A glutamate on a helix stood out at the binding site of the target, an HTH domain-containing protein from Flavobacterium: in the starting model, it accepted hydrogen bonds from both a serine and a tyrosine of the nanobody designed against it. All structures and binding outcomes described here were computed, and none was measured.

The target sequence was: MDIRIIKRLHEFVITERTGTPKELAAKLGVSERSVYNYISYMKNEMNAPITYDNQKGNYFYKRECELSFEG

The starting nanobody was: QLQLVETGGGLVKPGGSLRLSCVVSGFNLSTYLMAWVRQAPGKELEWVSSIGPFLGSTYYEDSVKGRFTISTDNAKNTLYLQMSSLKPEDTAVYYCARAMVRGGRPIYSHWGQGTQVTVSS

Backbone model:
């Protein structure tokens, strides 16, 4: 897991600017498979409340989320 | 206790400049989406600018682009709004807020008491 990618993804999610998994992959410069792996890691290991909006085609936080990398 | 305390407002002539400060305590501002919002007398709250967590991407309302600059000093846990080329329509109470976007709109979980900016001859 690249922490720099997680930081970029977090900013896209908190601002609702991810787009679809394919669009997000292009923005991050990774494969679509990697997007799913990063989302899964954030949900399961970081307890991030990420949800997908099928109508708008983006990820968002269902509730306020703080990520920590230094503790 | 989460606190956000805005300072730096005042009376300034059109074309002038001010720097607003927001000292944050109780949380680390660098890990949240932070925003400046304003409310002119008799008007609704208006989003002004935001700065993203960690990487610090900046966002501005169209009417302030090129005139206002949002920034942080993470060591002091302080958010800034540098305002230049001020116009009478910038007159408002300015609030510092902790934000997220939901449904395409900003939602604010915490904010300060605000600081008055008055732009008048």

The nanobody's CDR2 loop lay along the target helix around that glutamate, E11. CDR1 reached target I14, T15 and E66, while CDR3 ran from target I14 and E16 across to Y61, R63 and E64. Each step applied swaps to the baseline, the best design up to that point.

Step 1 combined T31N and L33F in CDR1 and ranked far lower than the start. Binder T31 had hydrogen-bonded to target E66, and L33 had rested against target I14 and T15. The variant could not be placed reliably, so crowding by the larger phenylalanine was only a possible cause.

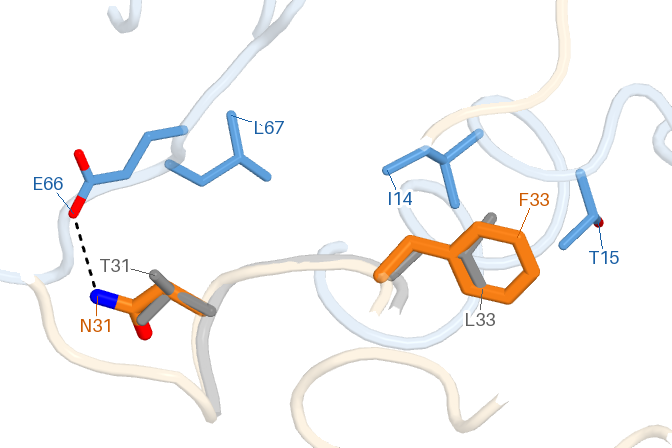
T31N and L33F near target I14, T15 and E66, with old side chains gray, new ones orange and target residues blue. Here and below, any dashes link polar atoms that lie close in one sampled model; a bond that most other predictions lack is treated as absent in the text.

Y32G with R102Y, in step 2, was predicted to weaken binding greatly. Glycine removed the CDR1 ring that had lain against target E64 and bonded to E66, whereas binder R102 had only grazed target E16 and K62. No dependable pose emerged to show what replaced these contacts.

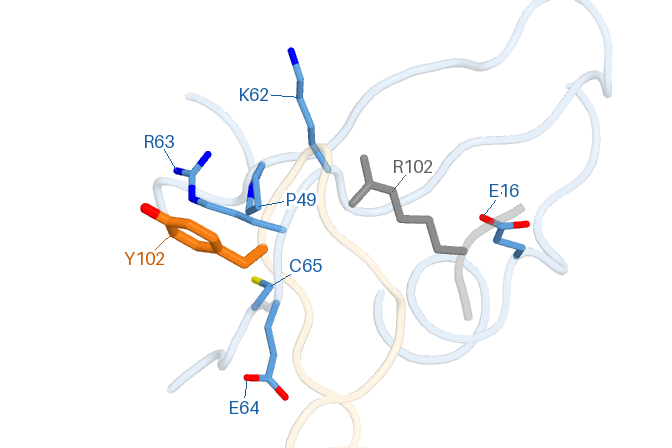
R102Y laid onto the earlier pose, near target E16, K62 and R63.

Step 3, Y59F with R102G, also ranked far lower. Phenylalanine lacked the hydroxyl that had linked binder Y59 to target E11, and glycine may have loosened CDR3, although the modelled complex was too uncertain to confirm either explanation.

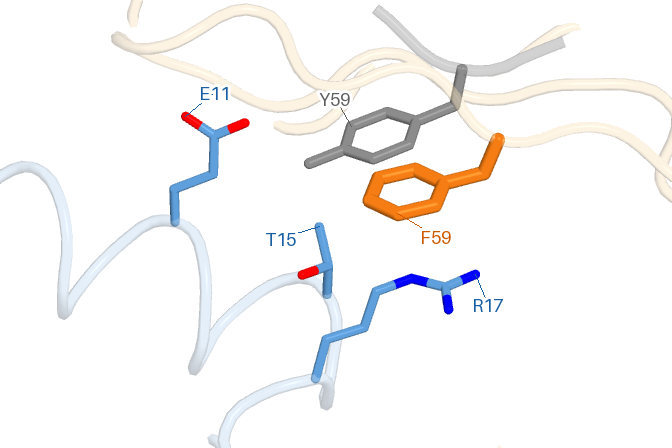
Y59F beside target E11, T15 and R17.

In step 4, Y32S and V101S dropped the design far below the baseline. Binder V101 had bonded backbone to backbone with target I14 while touching T15 and E16. Both serines reduced the surface available for packing, a plausible cost, but their contacts could not be established.

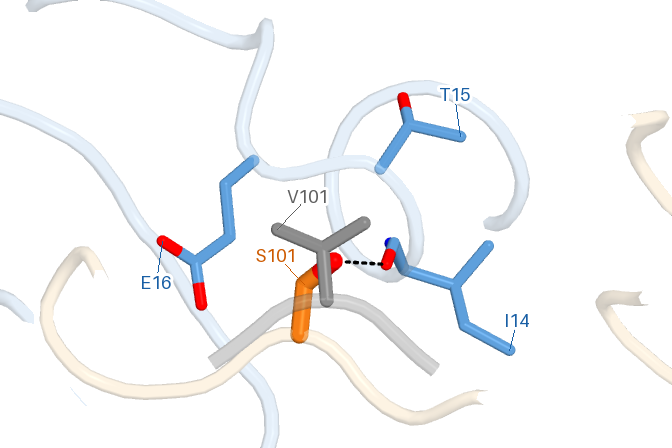
V101S beside target I14, T15 and E16.

Step 5 introduced L55T and A99M, and ranked lower. In CDR2, threonine kept the contact with target R8 and gained a hydrogen bond to E11, but lost K7. Methionine in CDR3, like the alanine before it, merely brushed target I14. An added hydrogen bond was thus no guarantee of improvement.

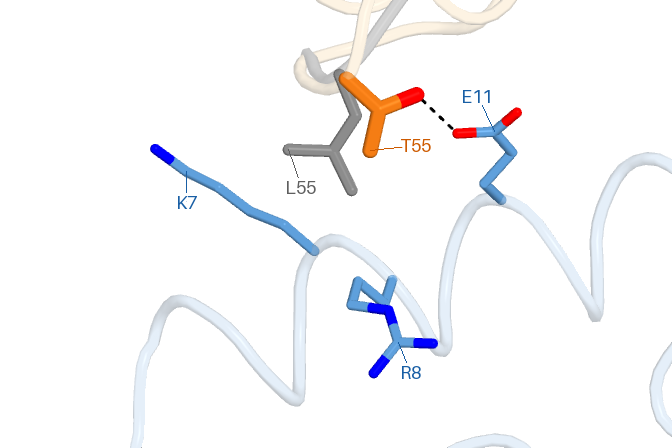
L55T among target K7, R8 and E11.

A large loss of binding was predicted for step 6, L33W with S57R. Tryptophan may have been too bulky for leucine's place against target I14 and T15. Arginine, despite its complementary charge, was perhaps too long to reproduce serine's bond to target E11. The pose remained unresolved.

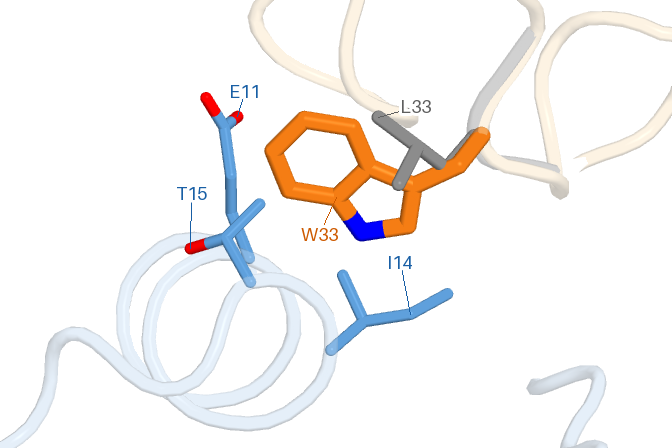
L33W superimposed on the earlier pose, with target E11, I14 and T15.

Step 7 paired S57I with V101S and ranked far lower. Isoleucine touched target E11 but could not replace serine's hydrogen bond. Binder S101 kept the backbone bond to target I14 yet lost contact with E16, and binder L33 came away from target T15. Both polar and packing losses probably contributed.

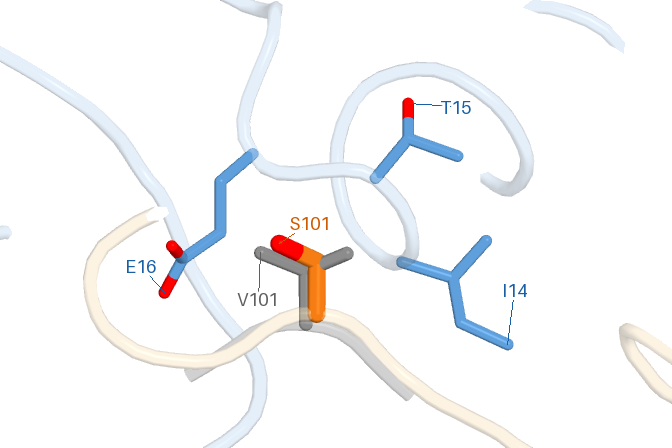
V101S with target I14, T15 and E16.

S57R and R98K, in step 8, were expected to weaken binding sharply. They altered the donor to target E11 and the CDR3 side chain forming a salt bridge with target E64. Lysine preserved the charge, though not arginine's reach, and no trustworthy structure distinguished the effects.

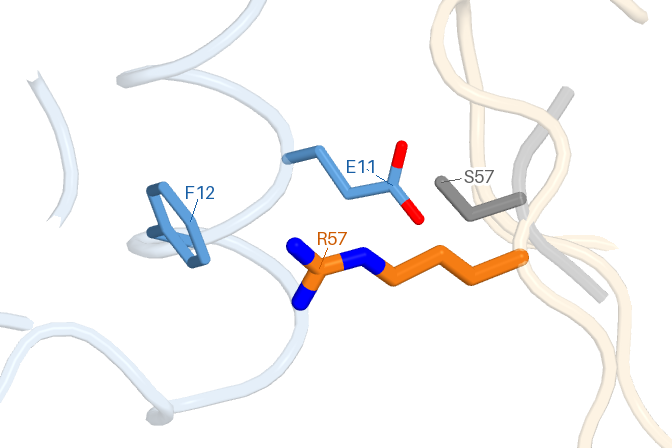
S57R near target E11 and F12.

With M100K and R102Q, step 9 ranked far lower. Binder M100 had nestled against target Y61, R63 and E64, where lysine's charge might have been costly to bury. The variant had no reliable placement, and the starting design remained the baseline.

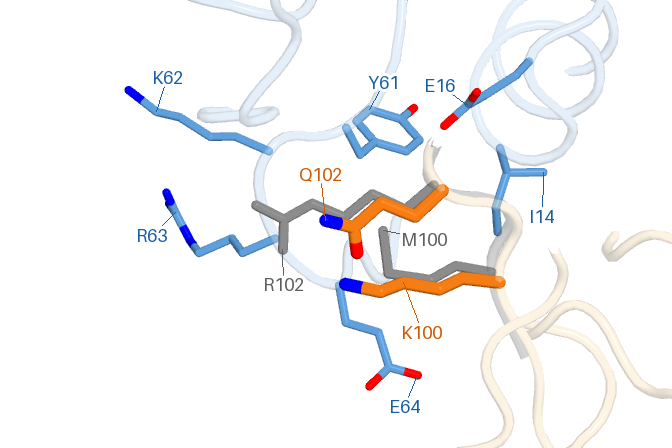
M100K and R102Q among target E16, Y61, K62, R63 and E64.

With M100Y and G103Y, step 10 ranked higher and became the baseline. Binder Y100 retained contact with target R63 and E64 and exchanged Y61 for I14. Binder Y103 kept the backbone bond to target E16, added another to K56 and leaned against F60. The rings plausibly covered more nonpolar surface, though neither swap could be credited alone.

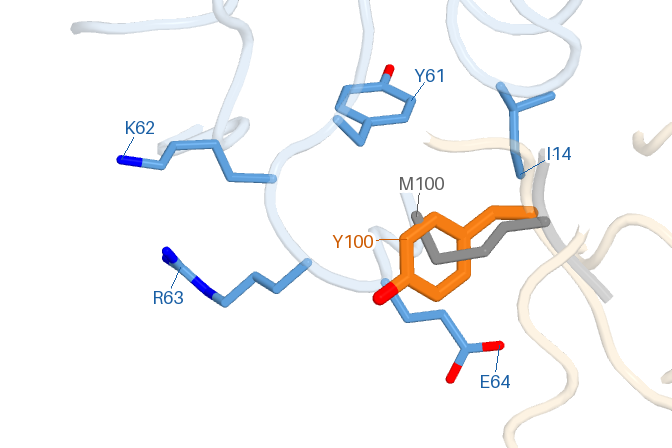
M100Y among target I14, Y61, R63 and E64.

Step 11, A99N with Y103R, ranked lower than this new baseline. Arginine preserved tyrosine's contacts and added a salt bridge to target D53, while asparagine stayed at the margin of target I14. The contacts did not explain the decline.

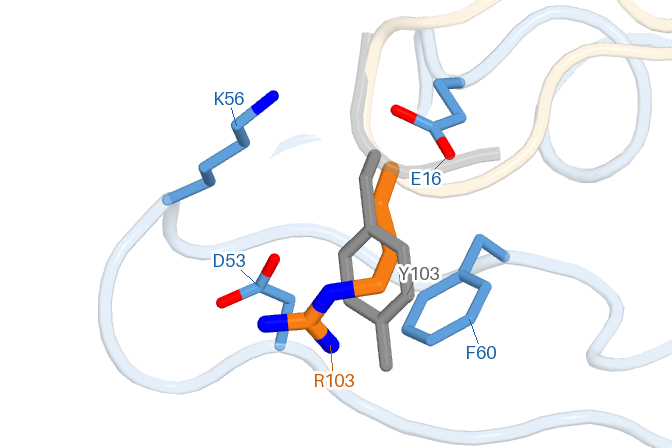
Y103R near target E16, D53, K56 and F60.

Weaker binding was predicted for T31Y and Y103N in step 12. Binder Y31 left target E66 for a backbone bond to H10 and contact with F69, while binder N103 lost target F60. Elsewhere in the binder, P53 and R98 gained contacts but Y32 and F54 lost packing, and the losses may have outweighed the gains.

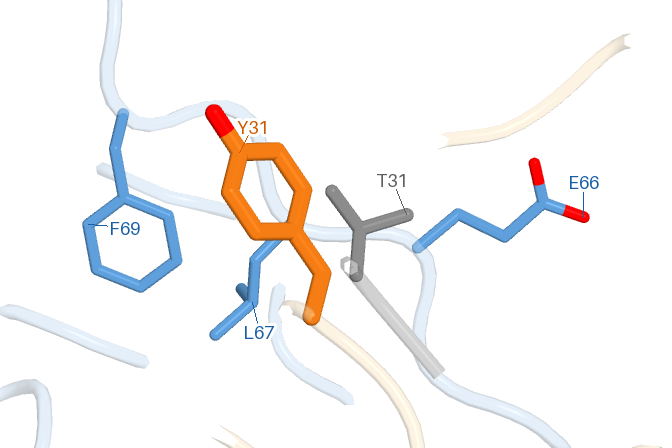
T31Y beside target E66, L67 and F69.

Step 13 brought T31D and Y100R, and ranked far lower. Aspartate placed a negative charge where threonine had bonded to target E66, and arginine replaced a ring lying against target R63. Like charges could have repelled at either site, but no firm pose was available to check.

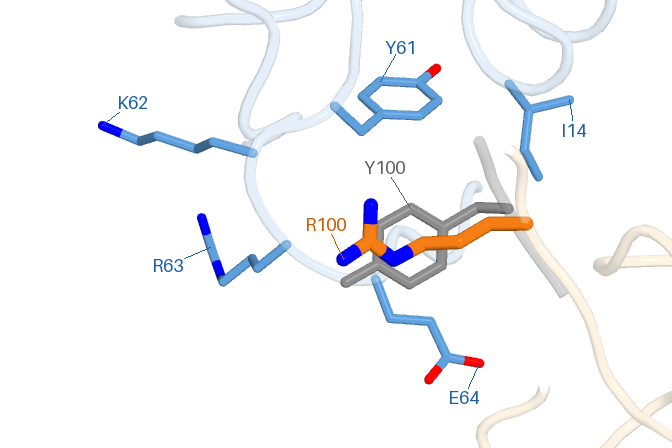
Y100R near target I14, R63 and E64.

S57T and Y100M left step 14 below the baseline. Threonine still bonded to target E11, and the restored methionine touched target I14, Y61, R63 and E64. No lost contact accounted for the result, which suggested an advantage for tyrosine, serine or both.

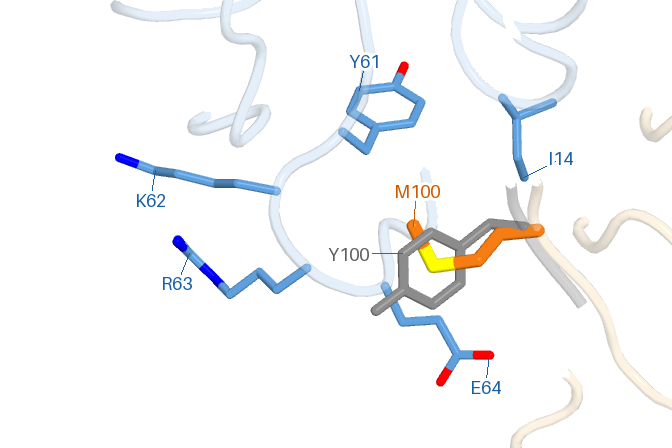
Y100M among target I14, Y61, R63 and E64.

In step 15, L33I and R98Y were predicted to weaken binding greatly. Tyrosine could not sustain the salt bridge to target E64, and isoleucine changed the shape presented to target I14 and T15. Where the new side chains lay was uncertain.

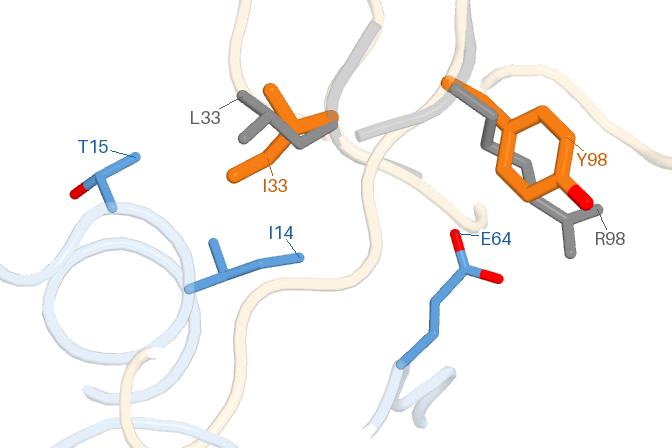
L33I and R98Y laid onto the earlier pose, with target I14, T15 and E64.

In step 16, T31P and L55I were predicted to strengthen binding, and both were carried forward. Proline traded target E66 for a backbone bond to H10 and packing against F69. Isoleucine gave up target K7, kept R8 and reached E11 and F12. The backbones of binder I55, G56 and S57 now bonded to target E11, although binder Y32 lost its contacts with target E64 and E66. Backbone amides suit a carboxylate well, so this closer wrap may have helped, but the swaps were not tested separately.

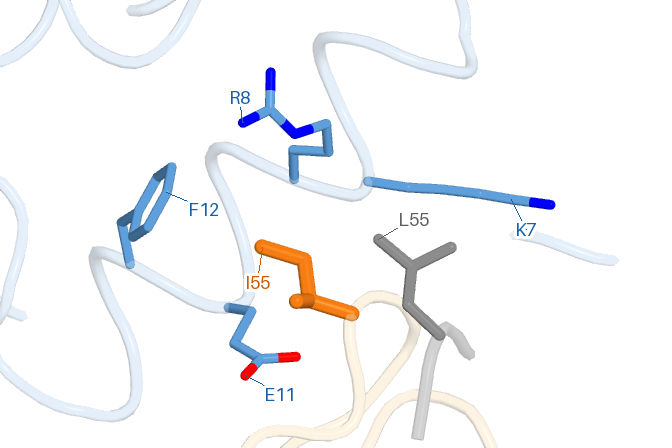
L55I among target K7, R8, E11 and F12.

Step 17, Y59V with G104F, ranked far lower than the updated baseline. Binder Y59 had by then been packing against and hydrogen-bonding to target R17, a role valine was ill equipped to fill. Phenylalanine may also have disturbed the backbone bond from binder G104 to target E16, but the prediction settled on no clear arrangement.

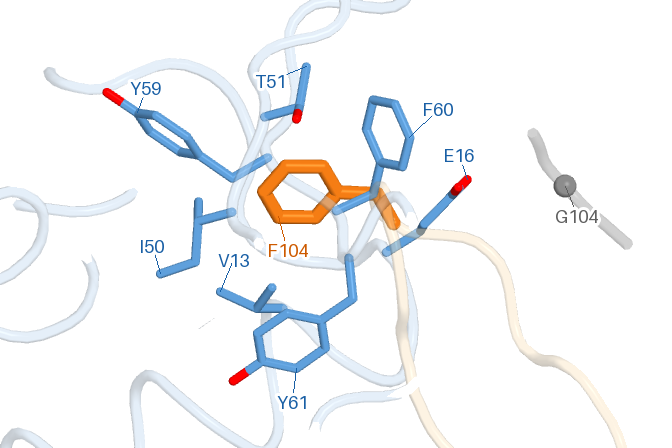
G104F superimposed on the earlier pose, near target V13, E16, F60 and Y61.

P31W and G104Y ranked lower in step 18. Tryptophan kept proline's contacts and added target S68 and E70, while tyrosine kept the bond to target E16 and reached K56 and N58. However, CDR2 lost packing on target F12 and hydrogen bonds from binder G56 to target E11 and from binder Y59 to target R17. The larger rings may have shifted that loop.

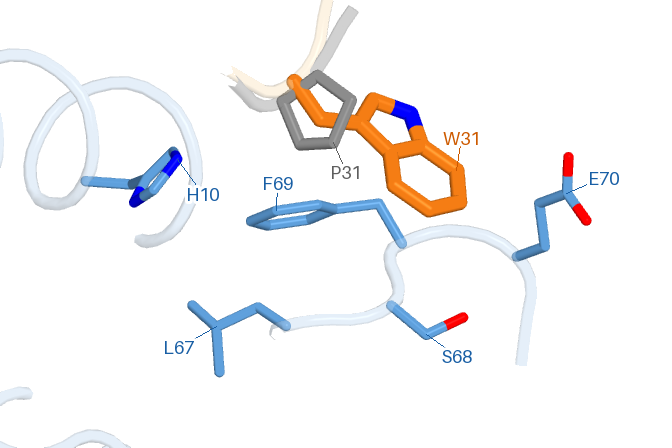
P31W beside target H10, S68, F69 and E70.

The best design overall was that of step 16, which carried T31P, L55I, M100Y and G103Y, ranked higher than the start and had a confidently predicted interface.

Its sequence was: QLQLVETGGGLVKPGGSLRLSCVVSGFNLSPYLMAWVRQAPGKELEWVSSIGPFIGSTYYEDSVKGRFTISTDNAKNTLYLQMSSLKPEDTAVYYCARAYVRYGRPIYSHWGQGTQVTVSS

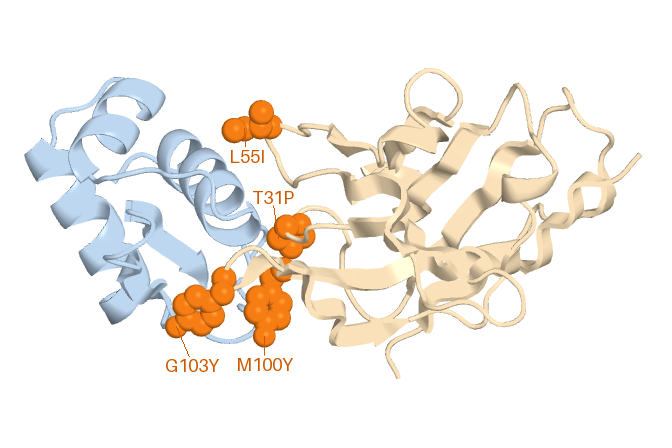
The whole final complex, with the target pale blue, the binder pale orange and the side chains changed by T31P, L55I, M100Y and G103Y as orange spheres.

Because swaps always came in pairs, preferences at single positions remained inferences. The predictions favored a CDR2 that enclosed target E11, with isoleucine at binder position 55, glycine at 56 and a small hydroxyl side chain at 57, flanked by F54 against target K7, H10 and F69 and by Y59 against target R17. In CDR1 they favored proline at 31, beside target F69, and leucine at 33, over target I14 and T15. In CDR3 they favored arginine at 98 for target E64 and E66, tyrosines at 100 and 103 against target I14 and F60, and valine at 101 and glycine at 104 with their backbone bonds to target I14 and E16.

The changes to avoid, by the same predictions, were aromatic bulk at binder positions 31, 33 and 104, larger side chains at 57, positive charge at 100, and trimming of Y32, Y59 or V101. Extra contacts alone did not ensure a higher rank, and the favored designs added packing while preserving hydrogen bonding to target E11 and E16.